A phenylalanine on one of the target's strands, surrounded by leucine, valine, isoleucine and proline side chains, marks the site addressed here. The target is a peptidase S24/S26A/S26B/S26C domain-containing protein from Gammaproteobacteria, possibly a single domain of it, and the binder is a 112-residue nanobody.

Target sequence: MKVDIIASAPPVSPPCQALPVQLTAVPCGFPSPAEDFTDRNLDLNEHLIAHPSATYFVRASGRSLSGRGIHDGDLLIVDRSITPKDGAIVIAAINGELACKIFDLKNRQFLSDNPDFPPIPVPDELDVVIEGVVTHAVHYLEPR

Starting nanobody sequence: EVQLVESGGGLVQAGGSLRLSCVASGIISSDSTMAWYRQPPGNERDWVATIGRFWKSYADSVKGRFTVSRDNAKNTLYLQMNSLEPEDTATYYCWDQNLDIWGQGTLVTVSS

Co-folded model of the target and the binder:
Amino acid sequence: MKVDIIASAPPVSPPCQALPVQLTAVPCGFPSPAEDFTDRNLDLNEHLIAHPSATYFVRASGRSLSGRGIHDGDLLIVDRSITPKDGAIVIAAINGELACKIFDLKNRQFLSDNPDFPPIPVPDELDVVIEGVVTHAVHYLEPR
Amino acid sequence: EVQLVESGGGLVQAGGSLRLSCVASGIISSDSTMAWYRQPPGNERDWVATIGRFWKSYADSVKGRFTVSRDNAKNTLYLQMNSLEPEDTATYYCWDQNLDIWGQGTLVTVSS
Repeated sequence: MKVDIIASAPPVSPPCQALPVQLTAVPCGFPSPAEDFTDRNLDLNEHLIAHPSATYFVRASGRSLSGRGIHDGDLLIVDRSITPKDGAIVIAAINGELACKIFDLKNRQFLSDNPDFPPIPVPDELDVVIEGVVTHAVHYLEPR
Repeated sequence: EVQLVESGGGLVQAGGSLRLSCVASGIISSDSTMAWYRQPPGNERDWVATIGRFWKSYADSVKGRFTVSRDNAKNTLYLQMNSLEPEDTATYYCWDQNLDIWGQGTLVTVSS
């Protein structure tokens, strides 16, 4: 999956913009009793961005990771400082281009979720540069 | 008990280079994730670079100028710092993720 860098997190924390959050899951199938907002509030910057100075944003292009819930046009939140665990979704430079891949730590390779894209092995004796771990994907349901 | 000791800091002019070392006094796994952090005067500790078993990562501010490496035979983590800028002035710390231990730091001062 190809990605384009579109922004970095601010160099300093922005002002807090805490907004109401529903503490109880909202059913999508059957109606539930009406529930009020709680006295808990949520600031998305604090919720989604653990390390602002190490965080940047990319636009996803293609469908090779749709099985992981990443779709064409999604905004990806990427943290450079997070240690990639086995199976993490990472940004890496592959053939000189940034790509979004599944990190197969056990087998020293990059995977996609698409049979048309074979595994990409990391050659022995080489260190690959990981450009960050994808922590969140924002999928746009309403046109912008 | 394993200890980490940084060295190689000092005073350098802008545009110069330094190589930091972090020597472990005990056994560190070759699969261990290790990192460099820095604390500028009067500021919070910032992540600089991480090295894992076959992968590396860099903060955007140092990418292309700094290179992290290690020599497992010598239990030593390195940070090669090139094209130094005054904003790189900080105390540099090494960290081992598996043991969750820090070195005492080495001061780097970059003059204009």

All structures and binding outcomes are computed, and none is measured. Residues are numbered sequentially along each chain, without an antibody numbering scheme.

That phenylalanine is target F103. In the starting model, binder F54 and W55 of CDR2 both lie against it, while the backbones of F54 and K56 hydrogen-bond to the target's V128–I130 stretch. Binder Y58 rests on target V129, and Q97 of CDR3 hydrogen-bonds to target T83. From the framework, W47 touches target A54, R80 and S81, D60 forms a salt bridge with R80, and K63 forms one with E131 while lying near the like-charged R80. Each candidate is built on the best design so far, the incumbent, and compared with it. All replacements are in the binder.

What T33I/S57Y/Y58G produces is much weaker predicted binding, and the candidate cannot be placed on the target with confidence. Previously, T33 of CDR1 only grazes target T83, S57 of CDR2 grazes target R80 and I130, and Y58 lies against V129. Losing the ring at 58 may remove support, and a ring at 57 may crowd the interface, but these effects cannot be separated.

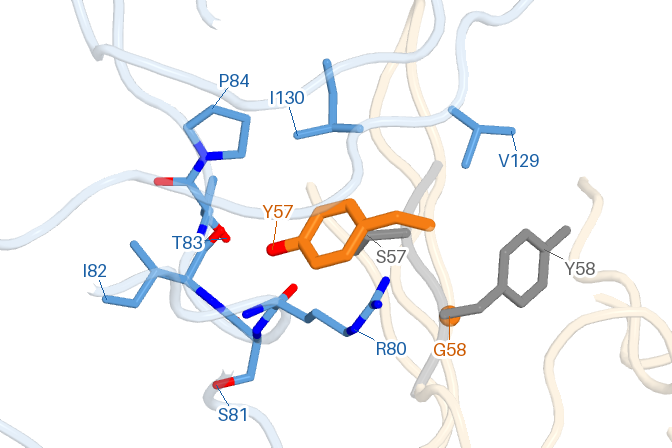
S57Y/Y58G laid onto the earlier design's pose near target R80, V129 and I130, with old side chains gray, new ones orange and target residues blue. Only one of the repeated predictions is pictured each time, with dashes for its possible hydrogen bonds; the text follows the consensus of the predictions, so the two can differ.

With Q97E, the candidate outperforms the incumbent in predicted binding and takes its place. The CDR3 glutamate keeps the glutamine's hydrogen bond to target T83 and also settles against that residue. The two side chains are nearly the same shape, so charge is a plausible cause: a carboxylate accepts hydrogen bonds well, and target K85 is nearby, although no salt bridge is modelled.

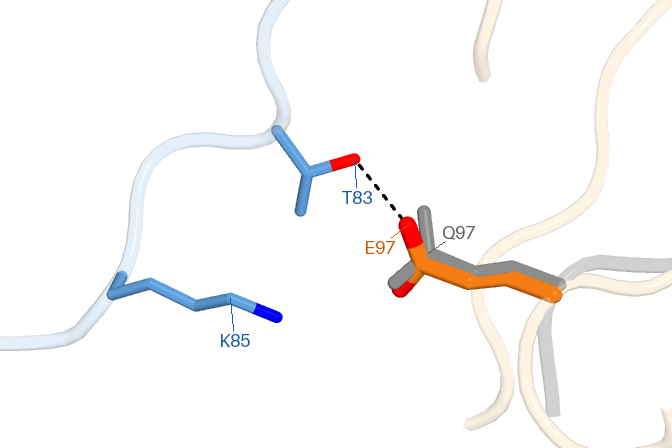
Q97E with target T83 and K85.

Should the binder carry W55I/K56R/Y58W, its predicted affinity falls steeply, and no reliable pose emerges. In the incumbent, W55 covers target T83, P84, F103 and I130, K56 lies along D127, and Y58 meets V129. A short, branched isoleucine is unlikely to span the surface that the indole covers, though either accompanying CDR2 replacement could contribute.

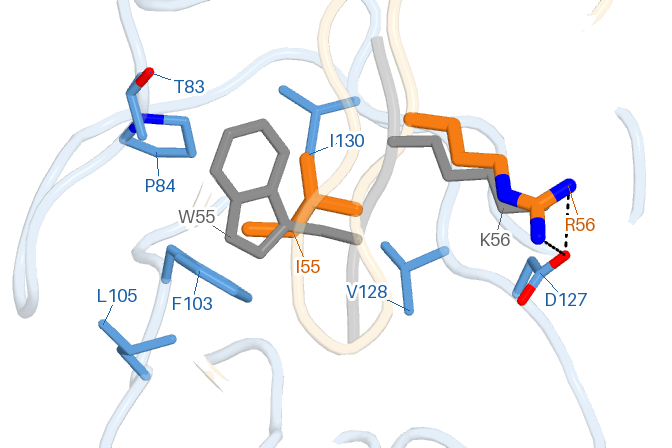
W55I/K56R with target P84, F103, D127 and I130.

W55F/K56R/Y58Q yields far weaker computed binding. Binder F55 still reaches target P84, F103 and I130 and adds L105, but leaves T83, which binder T33 now meets. R56 retains the backbone hydrogen bonds to target V128 and I130 without the contact to D127, and Q58 gives up V129 and merely brushes R80. An aromatic ring at 55 and intact backbone pairing thus appear insufficient when the surrounding side-chain fit is lost.

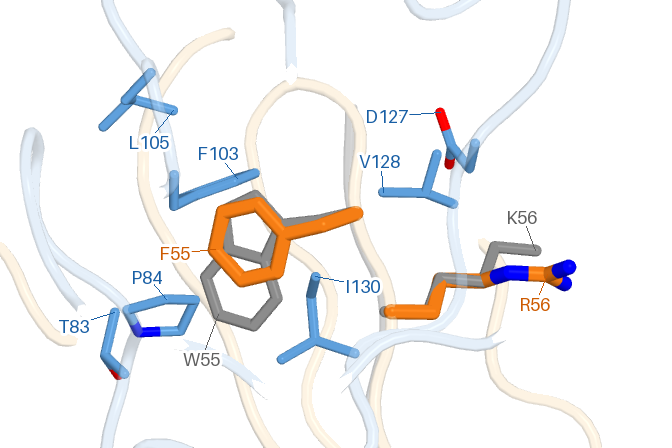
W55F/K56R with target T83, F103, L105 and D127.

Set against the incumbent, K56F underperforms in predicted binding. The phenylalanine keeps the lysine's contact with target D127 and its backbone bonds to V128 and I130. Further along CDR2, S57 gains a hydrogen bond to the backbone of target I130, while Y58 loses its hold on V129. One inference is that a bulky ring at 56 shifts its neighbours, and that the new bond does not repay the lost hydrophobic contact.

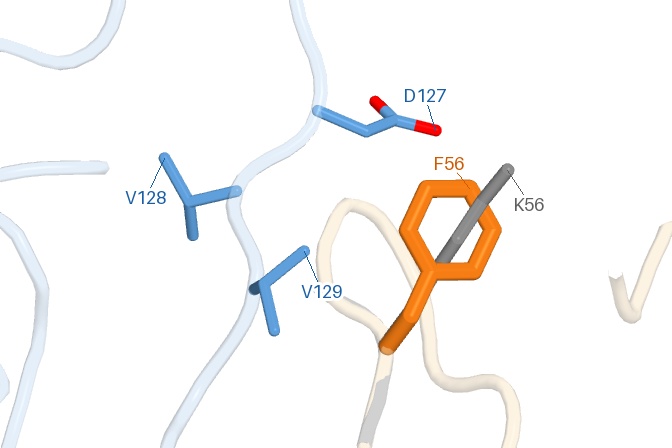
K56F with target D127, V128 and V129.

If the binder carries M34L/R53K/F54W, its predicted affinity rises, and this candidate becomes the incumbent, with E97 retained. W54 occupies the same patch as the phenylalanine, formed by target F103, L105, R108, V122 and V128, and keeps the backbone bond to V128. It also hydrogen-bonds to the backbone of L105, a role previously held by binder R53, whose successor K53 only skims target D127. Position 34 in CDR1 makes no lasting contact either way. An indole offers both a broad nonpolar face and an NH donor, which makes W54 an attractive explanation, but the gain belongs to the set.

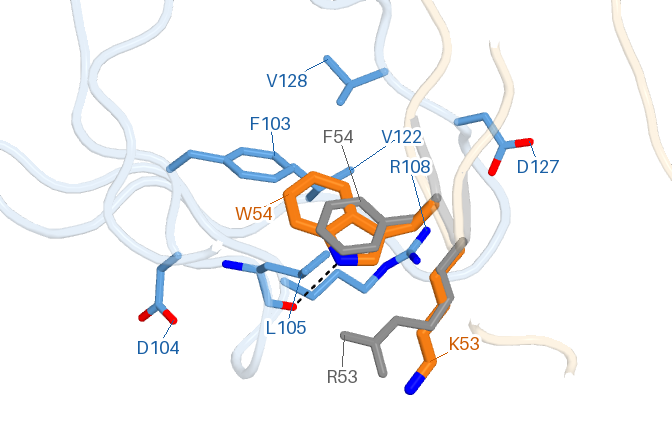
F54W/R53K with target F103, L105, R108, V122 and V128.

The product of T50P/W54Y/Y58R is a large loss of predicted binding, with no trustworthy pose. Binder T50 has only marginal contact with target T83, but proline there removes a backbone NH and could distort the start of CDR2. Tyrosine at 54 cannot reproduce the indole's shape against target F103 and L105, and arginine at 58 brings charge to the nonpolar V129. Any of these could be responsible.

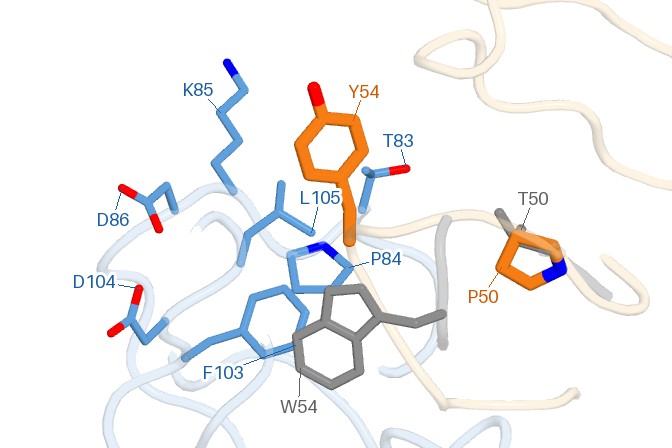
W54Y/T50P laid onto the earlier design's pose near target T83, P84, F103 and L105.

The set W54A/S57M/E97H ranks far below the incumbent in the predictions, and its position on the target is unresolved. Alanine at 54 leaves only a methyl group for the patch between target F103 and V122, a likely major cost. The candidate also enlarges the lightly engaged S57 and removes the carboxylate that meets target T83.

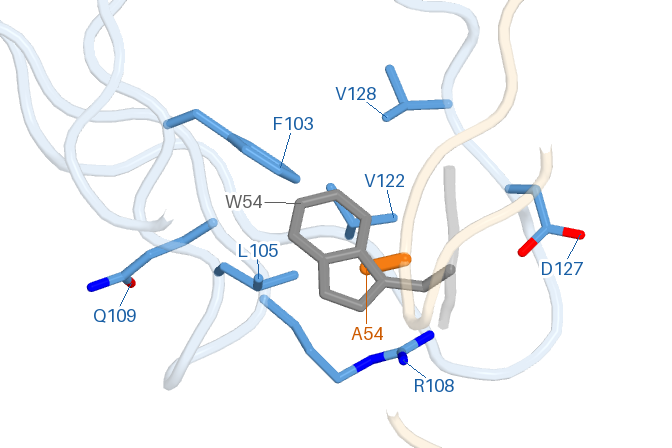
W54A with target F103, L105, R108 and V122.

Should the binder carry T33A, its affinity is expected to hold about steady. The alanine sits against target T83, which the threonine only grazes. This added contact brings no evident benefit, and the threonine hydroxyl seems dispensable. The incumbent is retained.

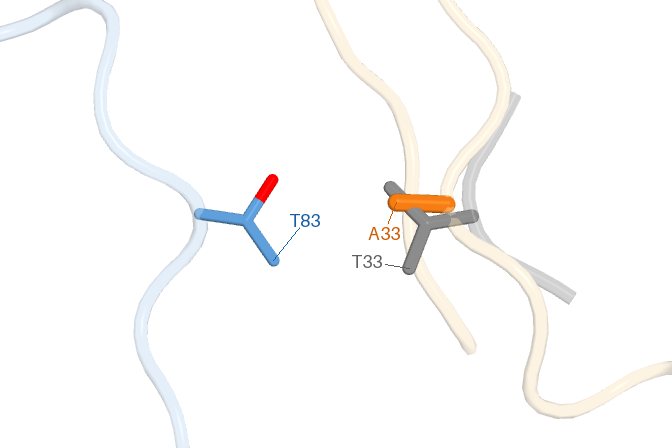
T33A with target T83.

What T33R/I51S/K53L produces is weaker modelled binding. Binder R33 presses against target T83, while E97 loses its close fit to the same residue. In CDR2, S51 drops the isoleucine's faint contact with target D127, and L53 stays as peripheral as the lysine. The long arginine may compete with E97 for room at T83, although the CDR2 replacements could also matter.

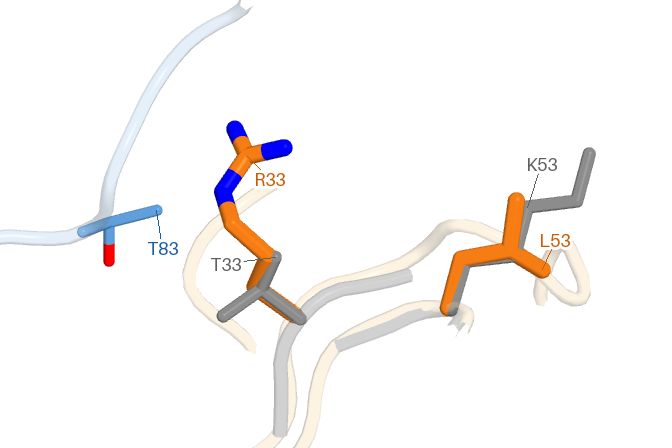
T33R/K53L with target T83.

With K53R/W55V/Y58Q, the candidate falls well short of the incumbent in predicted binding and finds no dependable pose. Arginine at 53 is already accommodated in the starting design, so suspicion falls mainly on the other replacements. Valine is probably too small to bridge target P84, F103 and I130, and glutamine offers V129 a polar amide in place of a ring.

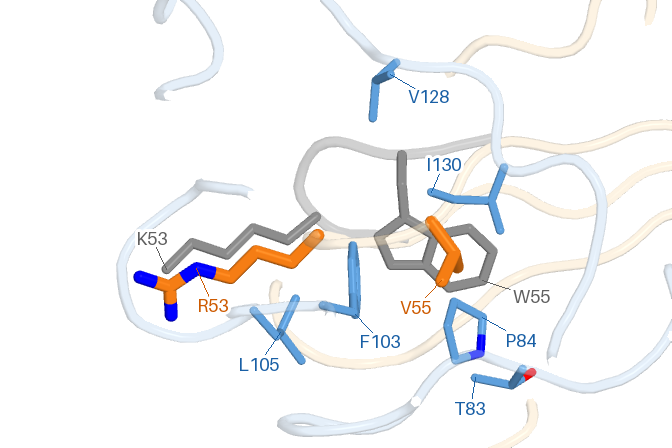
W55V/K53R laid onto the earlier design's pose near target P84, F103, L105 and I130.

If the binder carries S32N, its computed affinity stays about the same. Neither serine nor asparagine at this CDR1 position makes a persistent contact with the target, consistent with a small polar exchange outside the interface. The incumbent keeps S32.

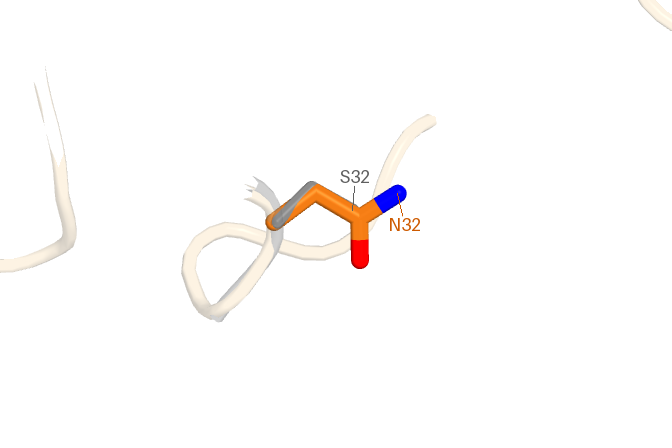
S32N, with no target residue close enough to be drawn.

Y58H gives weaker predicted binding. The tyrosine lies against target V129, whereas the histidine leaves it and only brushes R80. This single replacement shows that position 58 matters in its own right, presumably because the smaller, more polar imidazole covers a valine poorly. It also suggests that changing Y58 contributes to the losses in the earlier combinations.

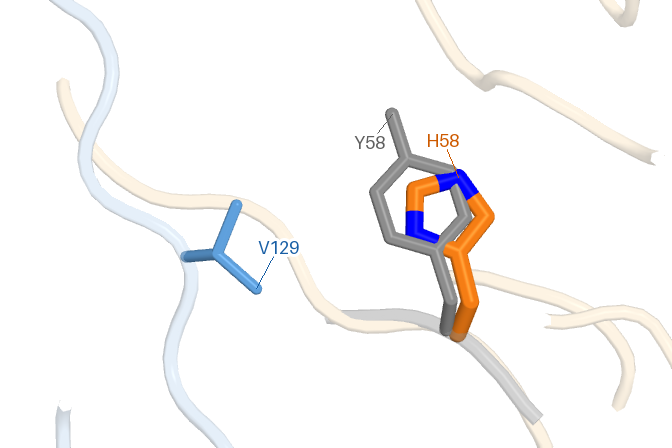
Y58H with target V129.

Compared with the incumbent, S57G is roughly a match in predicted binding and is not adopted. The serine's glancing contact with target R80 disappears, and the one with I130 persists. The side chain at 57 apparently contributes little, despite its place in the engaged stretch of CDR2.

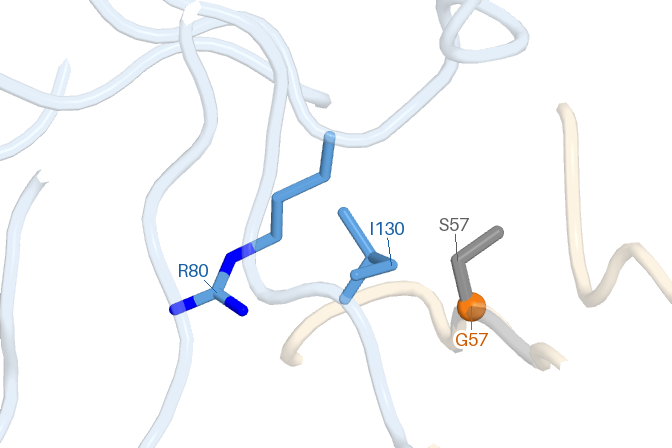
S57G with target R80 and I130.

Should the binder carry W54F/W55Y/E97Q, its predicted affinity drops sharply. Binder F54 loses the hydrogen bond to target L105 and the side-chain fit against V128, and K53 does not supply the L105 bond as the original arginine did. Y55 keeps target P84, F103 and I130 but loses T83, while S57 gains a bond to the I130 backbone. Q97 makes the same contacts as E97, so contacts alone do not explain the earlier preference for glutamate. Shrinking both indoles plausibly costs coverage, though the loss cannot be apportioned.

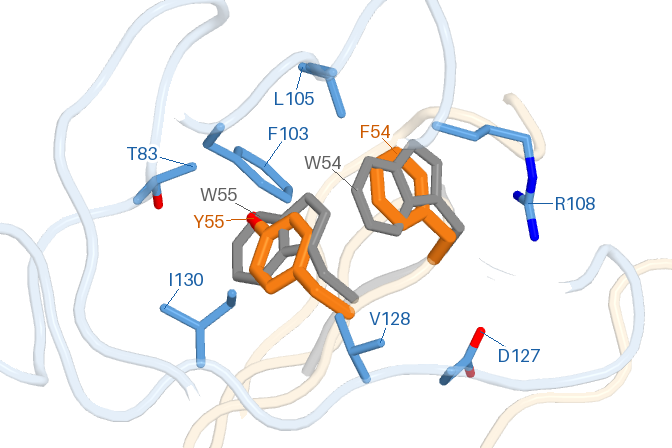
W54F/W55Y with target T83, F103, L105 and V128.

The result of W54I/W55Y/E97G is far weaker computed binding, without a credible pose. Isoleucine at 54 is hydrophobic but has neither a flat face for target F103 nor a side-chain donor for the L105 backbone. With a smaller ring at 55 and no side chain at 97 to meet target T83, several supports are probably weakened together.

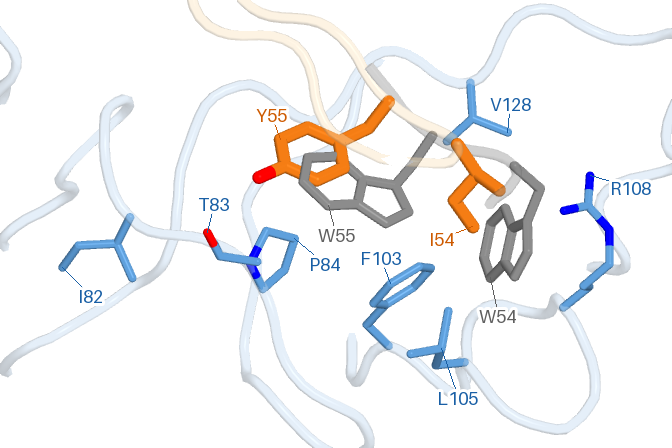
W54I/W55Y with target T83, P84, F103 and L105.

The set T33L/W54E/W55Y underperforms the incumbent by a wide predicted margin, and its placement is uncertain. Although target R108 borders position 54, most of that patch is nonpolar, and burying a carboxylate there should be costly. The smaller ring at 55 and the bulkier leucine beside target T83 may add to the loss.

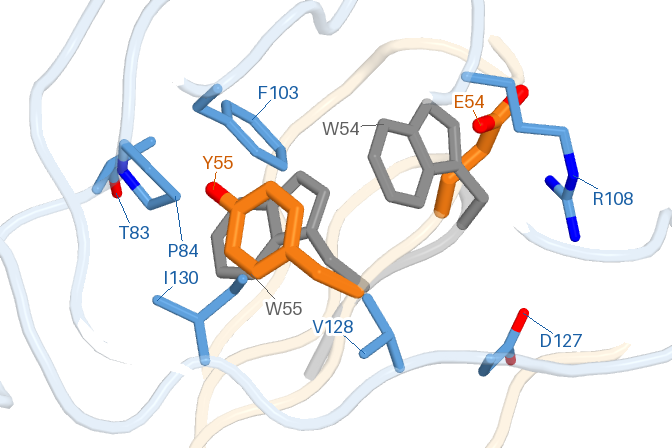
W55Y/W54E laid onto the earlier design's pose near target F103, R108, V128 and I130.

If the binder carries K56G, its predicted affinity is essentially unchanged, and the incumbent stands. Glycine loses the contact with target D127 but keeps the backbone hydrogen bonds to V128 and I130. Position 56 therefore seems to work through its main chain. The earlier cost of K56F is then better read as an effect of the added ring than of the missing positive charge.

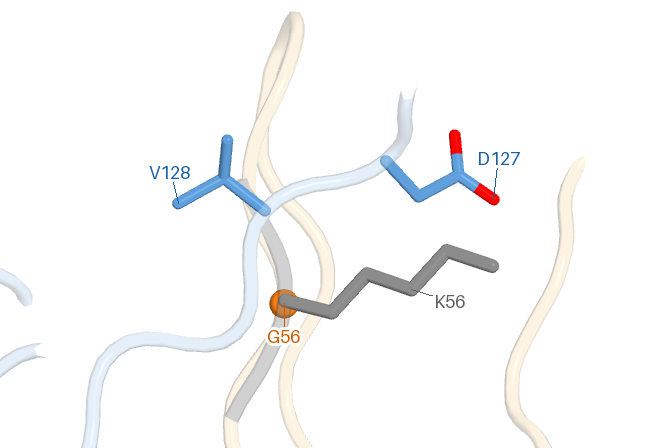
K56G with target D127 and V128.

The best design overall is the starting nanobody with M34L/R53K/F54W/Q97E. Its predicted binding is far better than that of the start, and its interface is modelled with confidence.

Final sequence: EVQLVESGGGLVQAGGSLRLSCVASGIISSDSTLAWYRQPPGNERDWVATIGKWWKSYADSVKGRFTVSRDNAKNTLYLQMNSLEPEDTATYYCWDENLDIWGQGTLVTVSS

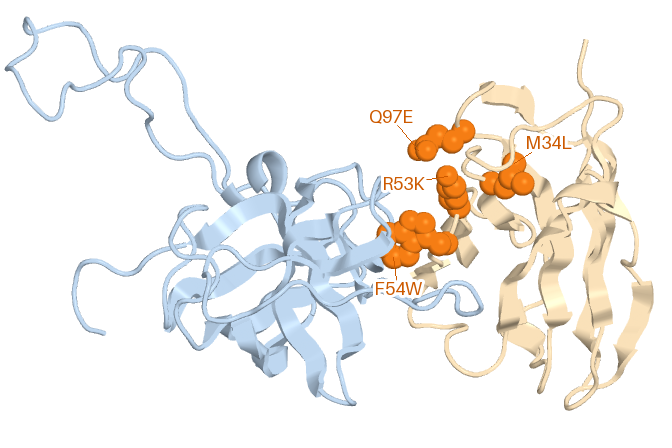
The whole final complex, with the target pale blue, the binder pale orange and the side chains that differ from the start as orange spheres.

For this target, the predictions favor a CDR2 whose backbone pairs with target V128 and I130 and which presents large aromatic side chains around F103. At binder position 54 they favor tryptophan, which covers the patch of target F103, L105, R108, V122 and V128 and hydrogen-bonds to the L105 backbone. At 55 they favor a second tryptophan, spanning target T83, P84, F103 and I130. Both preferences rest on combined replacements. Single replacements support tyrosine at 58, against target V129, and glutamate at 97, beside T83. Binder W47 and the salt bridges from D60 to target R80 and from K63 to target E131 persist in the final model, but are never varied.

The predictions tolerate asparagine at binder position 32, alanine at 33 and glycine at 56 or 57, each taken singly and without gain. They disfavor a bulky ring at 56, histidine at 58, and every tested combination that gives up either tryptophan. Large side chains at 33 and 57 and proline at 50 appear only in combinations with weaker predicted binding, and so warrant caution.